Interviewer: What is the starting design, and how does it sit on its target?

Designer: It is a nanobody set against a barstar (barnase inhibitor) domain-containing protein from Gandjariella thermophila. All structures and outcomes here come from prediction, with nothing measured in an experiment.

Interviewer: The target sequence is: MPSPPLLHARSVPYLVDEVNLAELRRYLDEARANVVEVDMAGATSVSDVIGAVRQALPFPEWCGLSWDSVEDAFEEIREAWRFPLVLILRGLPDLLRDRTHLGLETVIRFNSLEESFSLAGDQFVVVYAGTAWS

The starting nanobody is: EVQLQASGGGFVQPGGSLRLSCAASGSTFSLGDVGWFRQAPGKEREFVSAILEMLGNQSYYADSVKGRFTISRDNSKNTVYLQMNSLRAEDTATYYCAPPDYLFNLHDDDYWGQGTQVTVSS

The two are predicted to dock like this:
Amino acid sequence: MPSPPLLHARSVPYLVDEVNLAELRRYLDEARANVVEVDMAGATSVSDVIGAVRQALPFPEWCGLSWDSVEDAFEEIREAWRFPLVLILRGLPDLLRDRTHLGLETVIRFNSLEESFSLAGDQFVVVYAGTAWS
Amino acid sequence: EVQLQASGGGFVQPGGSLRLSCAASGSTFSLGDVGWFRQAPGKEREFVSAILEMLGNQSYYADSVKGRFTISRDNSKNTVYLQMNSLRAEDTATYYCAPPDYLFNLHDDDYWGQGTQVTVSS
Repeated sequence: MPSPPLLHARSVPYLVDEVNLAELRRYLDEARANVVEVDMAGATSVSDVIGAVRQALPFPEWCGLSWDSVEDAFEEIREAWRFPLVLILRGLPDLLRDRTHLGLETVIRFNSLEESFSLAGDQFVVVYAGTAWS
Repeated sequence: EVQLQASGGGFVQPGGSLRLSCAASGSTFSLGDVGWFRQAPGKEREFVSAILEMLGNQSYYADSVKGRFTISRDNSKNTVYLQMNSLRAEDTATYYCAPPDYLFNLHDDDYWGQGTQVTVSS
């Protein structure tokens, strides 16, 4: 049974095969984590990726659909989101395969955001669900 | 934080092969995630390939090199390689290895260090 980041520091993303998502959801529910799922399938731009997250989590209205704007909005985002928070992202393997630049930017930027929350003392974890991990 | 150094460039005829190496400064540092980038004369820097330790050492390629280039990691030598086969004149460029987040700074000349020159010519 894997220990979520609540017990261990991790510098690498959590990767989950989609066949195991139901078990993960049950585990997170038992841990009382706030869980948000976002499907990035069909995203063609950074705006699409950030827009998909904004449909599930609150952002300040002034926050644009760019990573720079998300970084600028970080403190307001921290105050609006509820922790511990687990963000389950689906579709990254397809992005990396089909739109490699976007896929690389996406995983790098979420990893950086996750570290920013960790440094601020918030328990925020990103999990990438997919069918093609390793 | 990490200084990565590309080496192994040279002159090669079209259709030839060349292997580039990427190594870290310092004796004990592990490479982690590595990207390859290139800049042809008069052109913008572009992404070539990446190997992401954070994604289980999965490899990714720009469309222009897919099927001809192979990125790999040798942990015993703490080195990442770019094997370039079926080289074409348009592969002529200065090649750089860097952490993949350098993708965000393709246009900032001060951000990039020295690379290794690959020249494909008859």

Counting sequentially along each chain, without antibody numbering, which residues meet?

Designer: In the binder's CDR2, L52 rests on target L104, M54 on P13 and V107, and L55 on L15, V107 and W133, while Q58 hydrogen-bonds to the backbone of A132. In CDR3, L103 lies against target H101 and L104, and F104 against E105, I108 and R109. From the framework, F47 meets target T100 and L104, and Y60 meets L96 and T100. This design is the reference until a mutant improves on it.

Interviewer: What does D101E do in CDR3?

Designer: It is predicted to be neutral, so the reference stays. Glutamate keeps the charge and adds a methylene, but like aspartate it only grazes target I108. Binder P100 picks up contact with I108, while binder Y60 loses target T100.

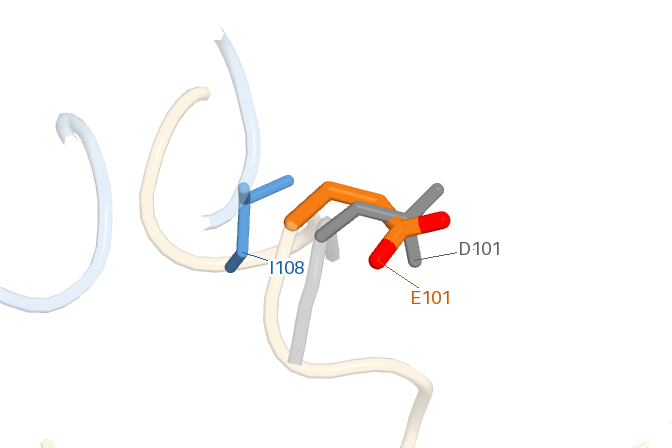
Binder substitution D101E beside target I108, with the old side chain gray, the new one orange and target residues blue. Here and below, any dashes link polar atoms that lie close in one sampled model; the discussion ignores those that don't recur across predictions.

Interviewer: And L103Q, in the same loop?

Designer: That mutant is predicted to bind worse. Leucine lies against target H101 and L104, whereas glutamine makes a hydrogen bond to H101 and gives up the packing. The polar bond apparently does not repay the lost hydrophobic contact.

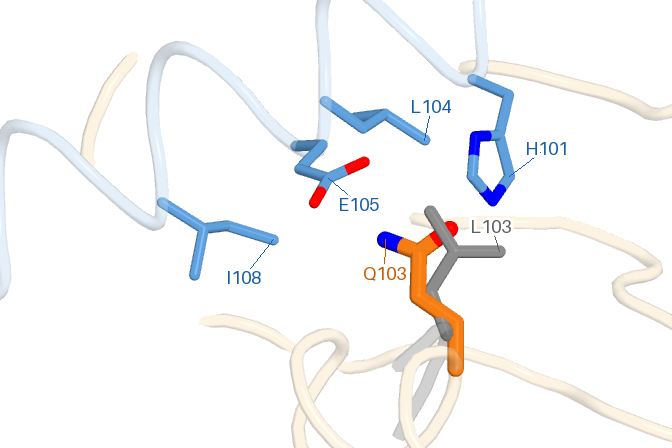
Binder substitution L103Q with target H101, L104, E105 and I108.

Interviewer: How does L52Y fare in CDR2?

Designer: It is predicted to diminish binding greatly. The leucine rests on target L104, but with tyrosine the complex has no reliable modelled arrangement. The larger ring may not fit, though there are no trustworthy new contacts to confirm that.

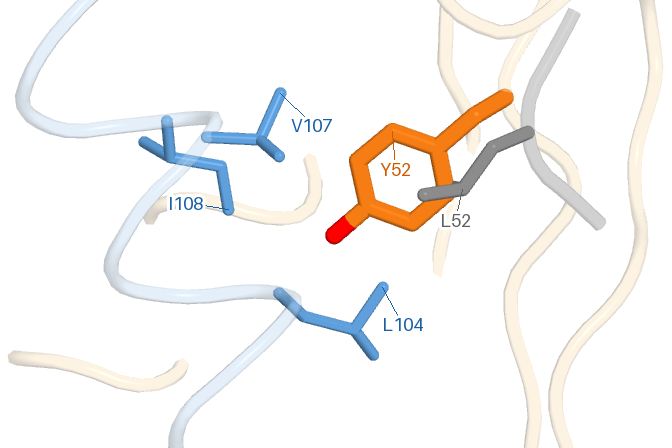
Binder substitution L52Y with target L104, V107 and I108.

Interviewer: What about L103I?

Designer: This substitution is computed to be unfavorable. Isoleucine still touches target H101 but loses L104, and binder L55 comes away from target V107. Since the isomers are similarly hydrophobic, shape probably matters: isoleucine branches nearer the backbone.

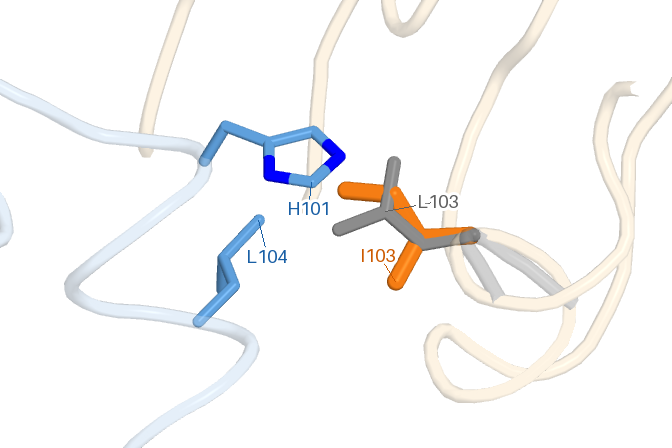
Binder substitution L103I with target H101 and L104.

Interviewer: And L103P?

Designer: Proline is predicted to be deleterious. It holds no lasting contact with the target, and the interface rearranges. Binder M54 gains target I108 and N111, and the backbone of binder P100 hydrogen-bonds to H101. Meanwhile binder L55 loses W133, Q58 loses its bond to A132, and F104 loses E105. Proline's short, constrained ring seems unable to stand in for leucine.

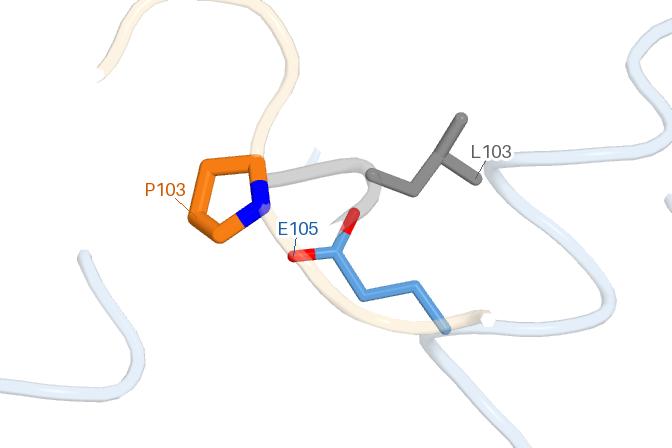
Binder substitution L103P with target E105, the old binder laid onto the new pose.

Interviewer: What happens with L55Y in CDR2?

Designer: The mutant is predicted to bind far worse. Leucine nestles among target L15, V107 and W133, and tyrosine leaves the binder without a dependable placement. A bulky ring with a polar hydroxyl plausibly suits that hydrophobic patch poorly.

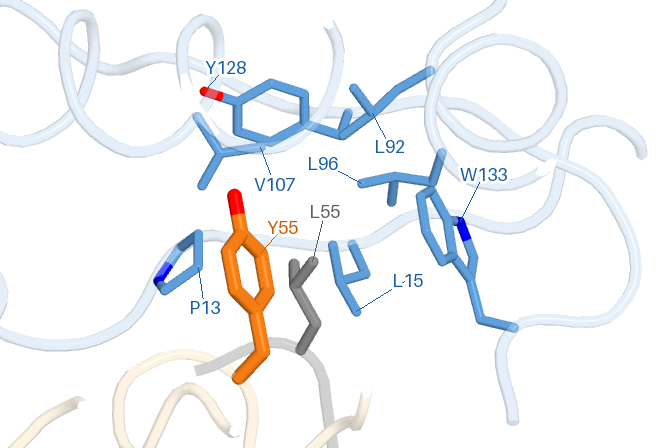
Binder substitution L55Y with target P13, L15, L92, L96, V107, Y128 and W133.

Interviewer: And L55A?

Designer: Alanine is also computed to be strongly unfavorable, again with no convincing pose. A methyl group is probably too short to span target L15, V107 and W133. Together with the tyrosine result, this suggests the patch needs filling by a side chain of matching size.

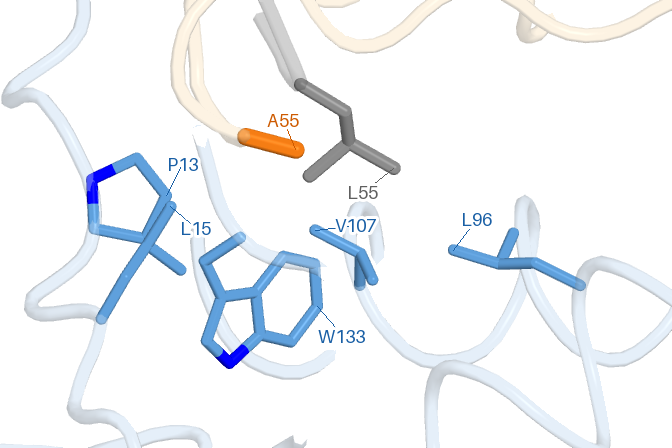
Binder substitution L55A with target P13, L15, L96, V107 and W133.

Interviewer: What does F104L do in CDR3?

Designer: It is predicted to boost binding, and the mutant becomes the reference. The binder's new L104 keeps the phenylalanine's partners, target E105, I108 and R109, and neighboring binder L103 now reaches E105 too. Leucine can lie along the carbon stretches of those charged side chains, and its smaller size may let the loop settle more snugly.

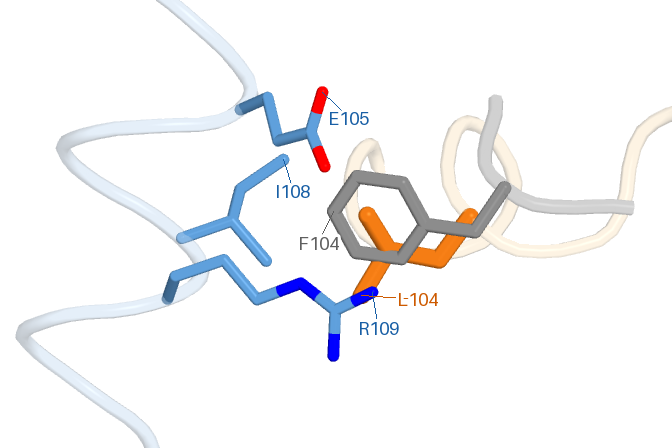
Binder substitution F104L with target E105, I108 and R109.

Interviewer: With that in place, how about Q58N?

Designer: This mutant is predicted to bind better and takes over as the reference. In the F104L design, glutamine hydrogen-bonds to the backbone of target A132 and W133, while the shorter asparagine only brushes them. Binder L55 trades target L15 for L96. These contacts do not explain the gain.

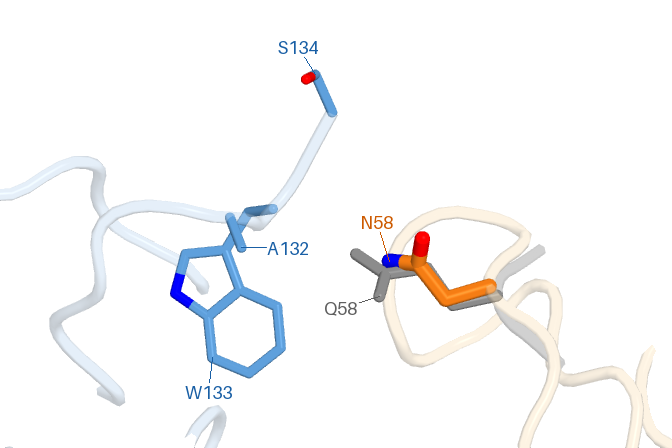
Binder substitution Q58N with target A132, W133 and S134.

Interviewer: And P100I in CDR3?

Designer: It is predicted to be beneficial, so the reference now carries F104L/Q58N/P100I. Proline hardly reaches target I108, whereas isoleucine sits firmly against it, likely burying more hydrophobic surface. In CDR2, binder M54 also regains target V107, and L55 regains L15.

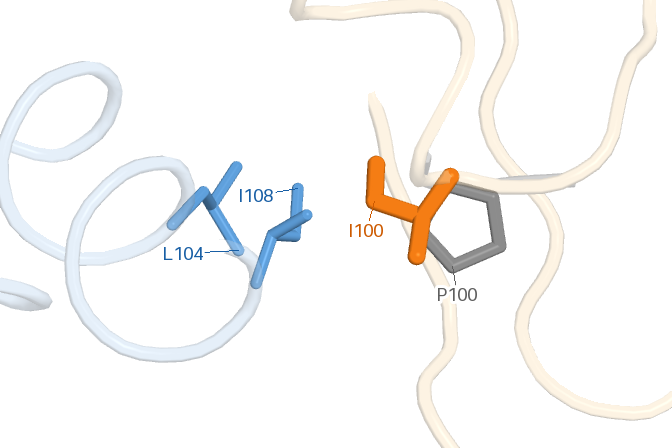
Binder substitution P100I with target L104 and I108.

Interviewer: What does S30R do in CDR1?

Designer: Predicted binding is essentially unchanged, and the reference stands. Neither serine nor arginine stays in contact with the target, so the added charge has no evident partner there. Binder L55 loses target L15, at no clear cost.

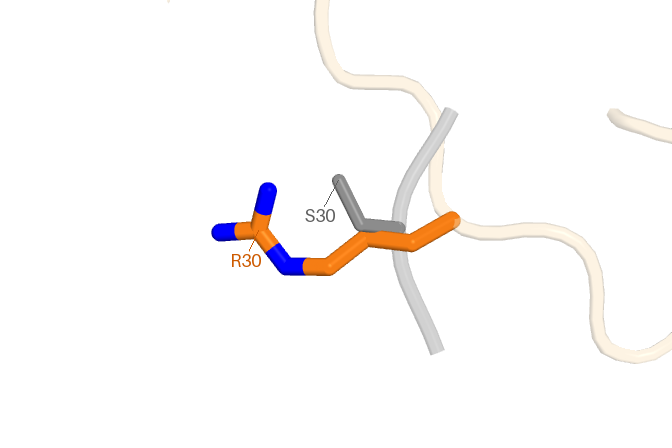
Binder substitution S30R, with no target residue close enough to be drawn.

Interviewer: What about D101E on this reference?

Designer: Once more it is predicted to be neutral, and it is not kept. Either acid merely skims target I108, a hydrocarbon side chain with little to offer a carboxylate. Binder L55 again slips off target L15.

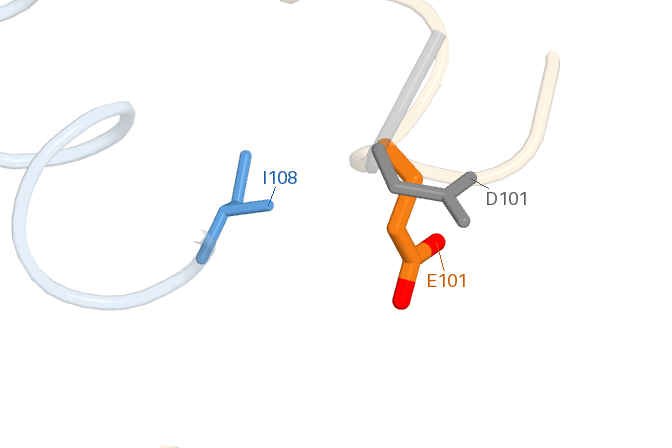
Binder substitution D101E in the updated reference, with target I108.

Interviewer: And F29Y in CDR1?

Designer: It makes no appreciable difference to predicted binding, so phenylalanine stays. Neither ring engages the target consistently, which presumably leaves the extra hydroxyl with no role at the interface.

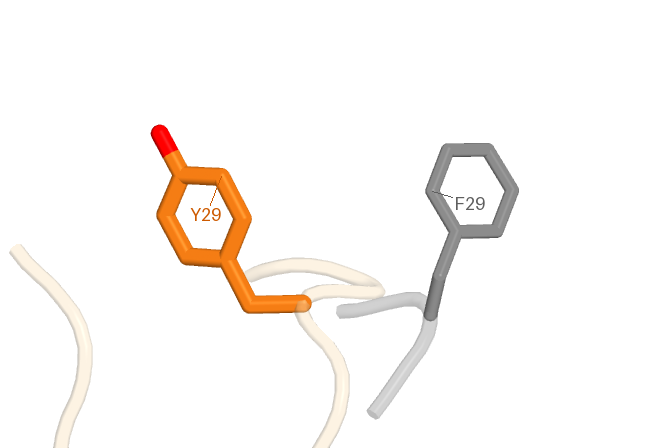
Binder substitution F29Y, with no target residue near enough to be drawn.

Interviewer: How does N58I fare?

Designer: It is predicted to diminish binding. In the current reference, asparagine hydrogen-bonds to the backbone of target W133. Isoleucine's side chain cannot, and leans on S134 instead. Binder L52 and Y60 regain target L104 and T100 respectively, but L55 loses V107. A small polar group may suit this spot, although the bond alone cannot be the explanation, since glutamine also made it.

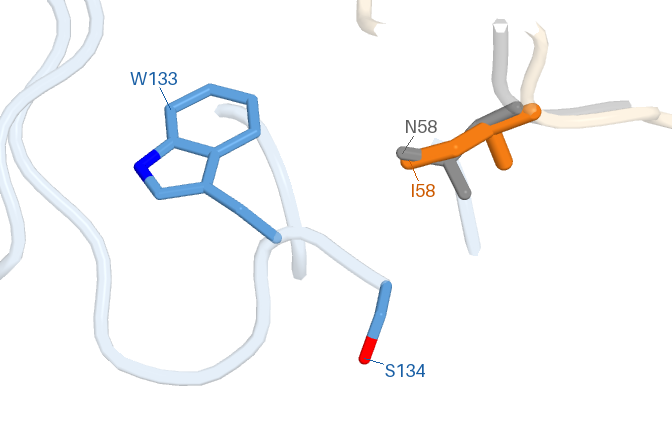
Binder substitution N58I with target W133 and S134.

Interviewer: What about L103V?

Designer: Valine is computed to be unfavorable. By now leucine spans target H101, L104, E105 and I108. Valine keeps only H101, through packing and a backbone hydrogen bond. Binder I100 gains target L104, while L55 loses V107. Like isoleucine, valine branches early and seems to lack leucine's reach.

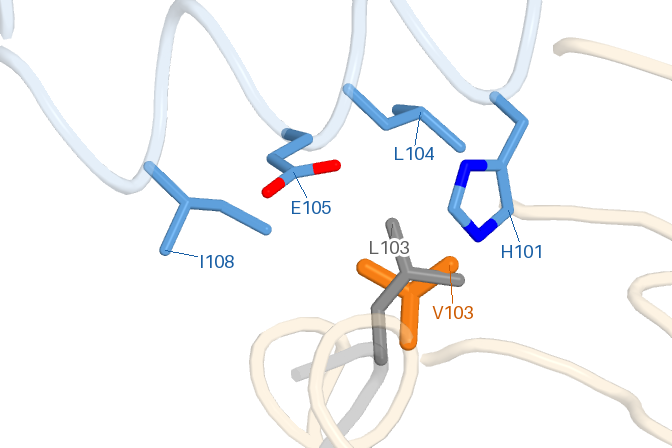
Binder substitution L103V with target H101, L104, E105 and I108.

Interviewer: And L103N?

Designer: That mutant is predicted to bind much worse. Leucine's broad contact with the target helix gives way to a complex that cannot be placed with confidence. Asparagine resembles leucine in outline but is polar, which suggests that this position needs hydrophobicity as well as shape.

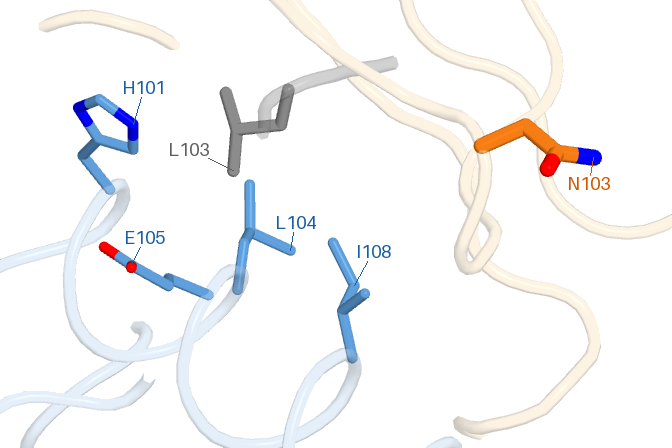
Binder substitution L103N with target H101, L104, E105 and I108, the mutant laid onto the earlier design's pose.

Interviewer: What does L55F do?

Designer: It is predicted to be deleterious. Phenylalanine keeps leucine's contacts with target L15 and V107 and adds L92, L96 and W133, so touching more residues does not guarantee improvement. The contacts leave the decline unexplained, though a rigid ring may fit less comfortably than leucine.

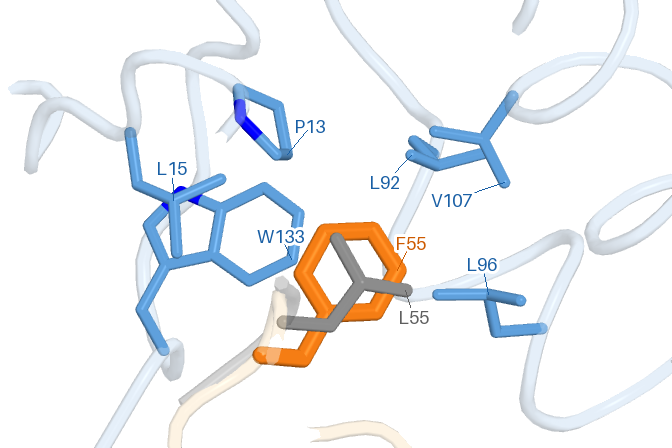
Binder substitution L55F with target P13, L15, L92, L96, V107 and W133.

Interviewer: Which design comes out best overall?

Designer: The one carrying Q58N/P100I/F104L, which has a confidently modelled interface and is predicted to bind far better than the start.

Its sequence is: EVQLQASGGGFVQPGGSLRLSCAASGSTFSLGDVGWFRQAPGKEREFVSAILEMLGNNSYYADSVKGRFTISRDNSKNTVYLQMNSLRAEDTATYYCAPIDYLLNLHDDDYWGQGTQVTVSS

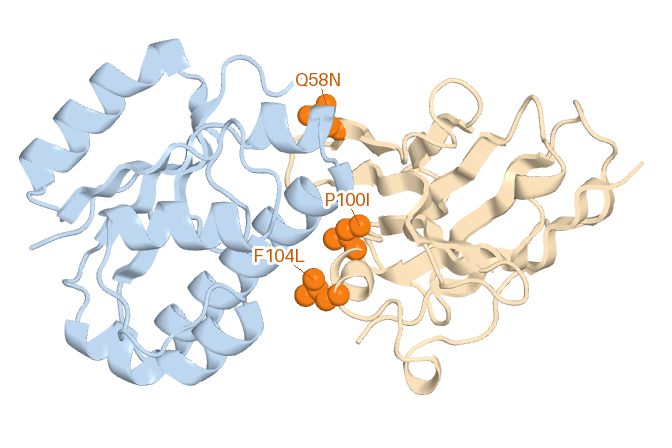
The whole final complex, with the target pale blue, the binder pale orange and the side chains that differ from the start as orange spheres.

Interviewer: So what does this target want from a binder?

Designer: The predictions favor hydrophobic side chains of the right shape along its helical face. In CDR3, that means isoleucine at 100 against target I108, leucine at 103 across H101, L104, E105 and I108, and leucine at 104 against E105, I108 and R109. In CDR2, they favor leucine at 55 on target L15 and V107, and asparagine at 58 beside the W133 backbone. Binder M54, F47 and Y60 complete the interface, but no mutant tests them.

They disfavor polar residues, early-branching ones or proline at binder 103, alanine or the aromatics tried at 55, tyrosine at 52 and isoleucine at 58. The substitutions tried at binder 29, 30 and 101, which have little or no target contact, bring no predicted gain.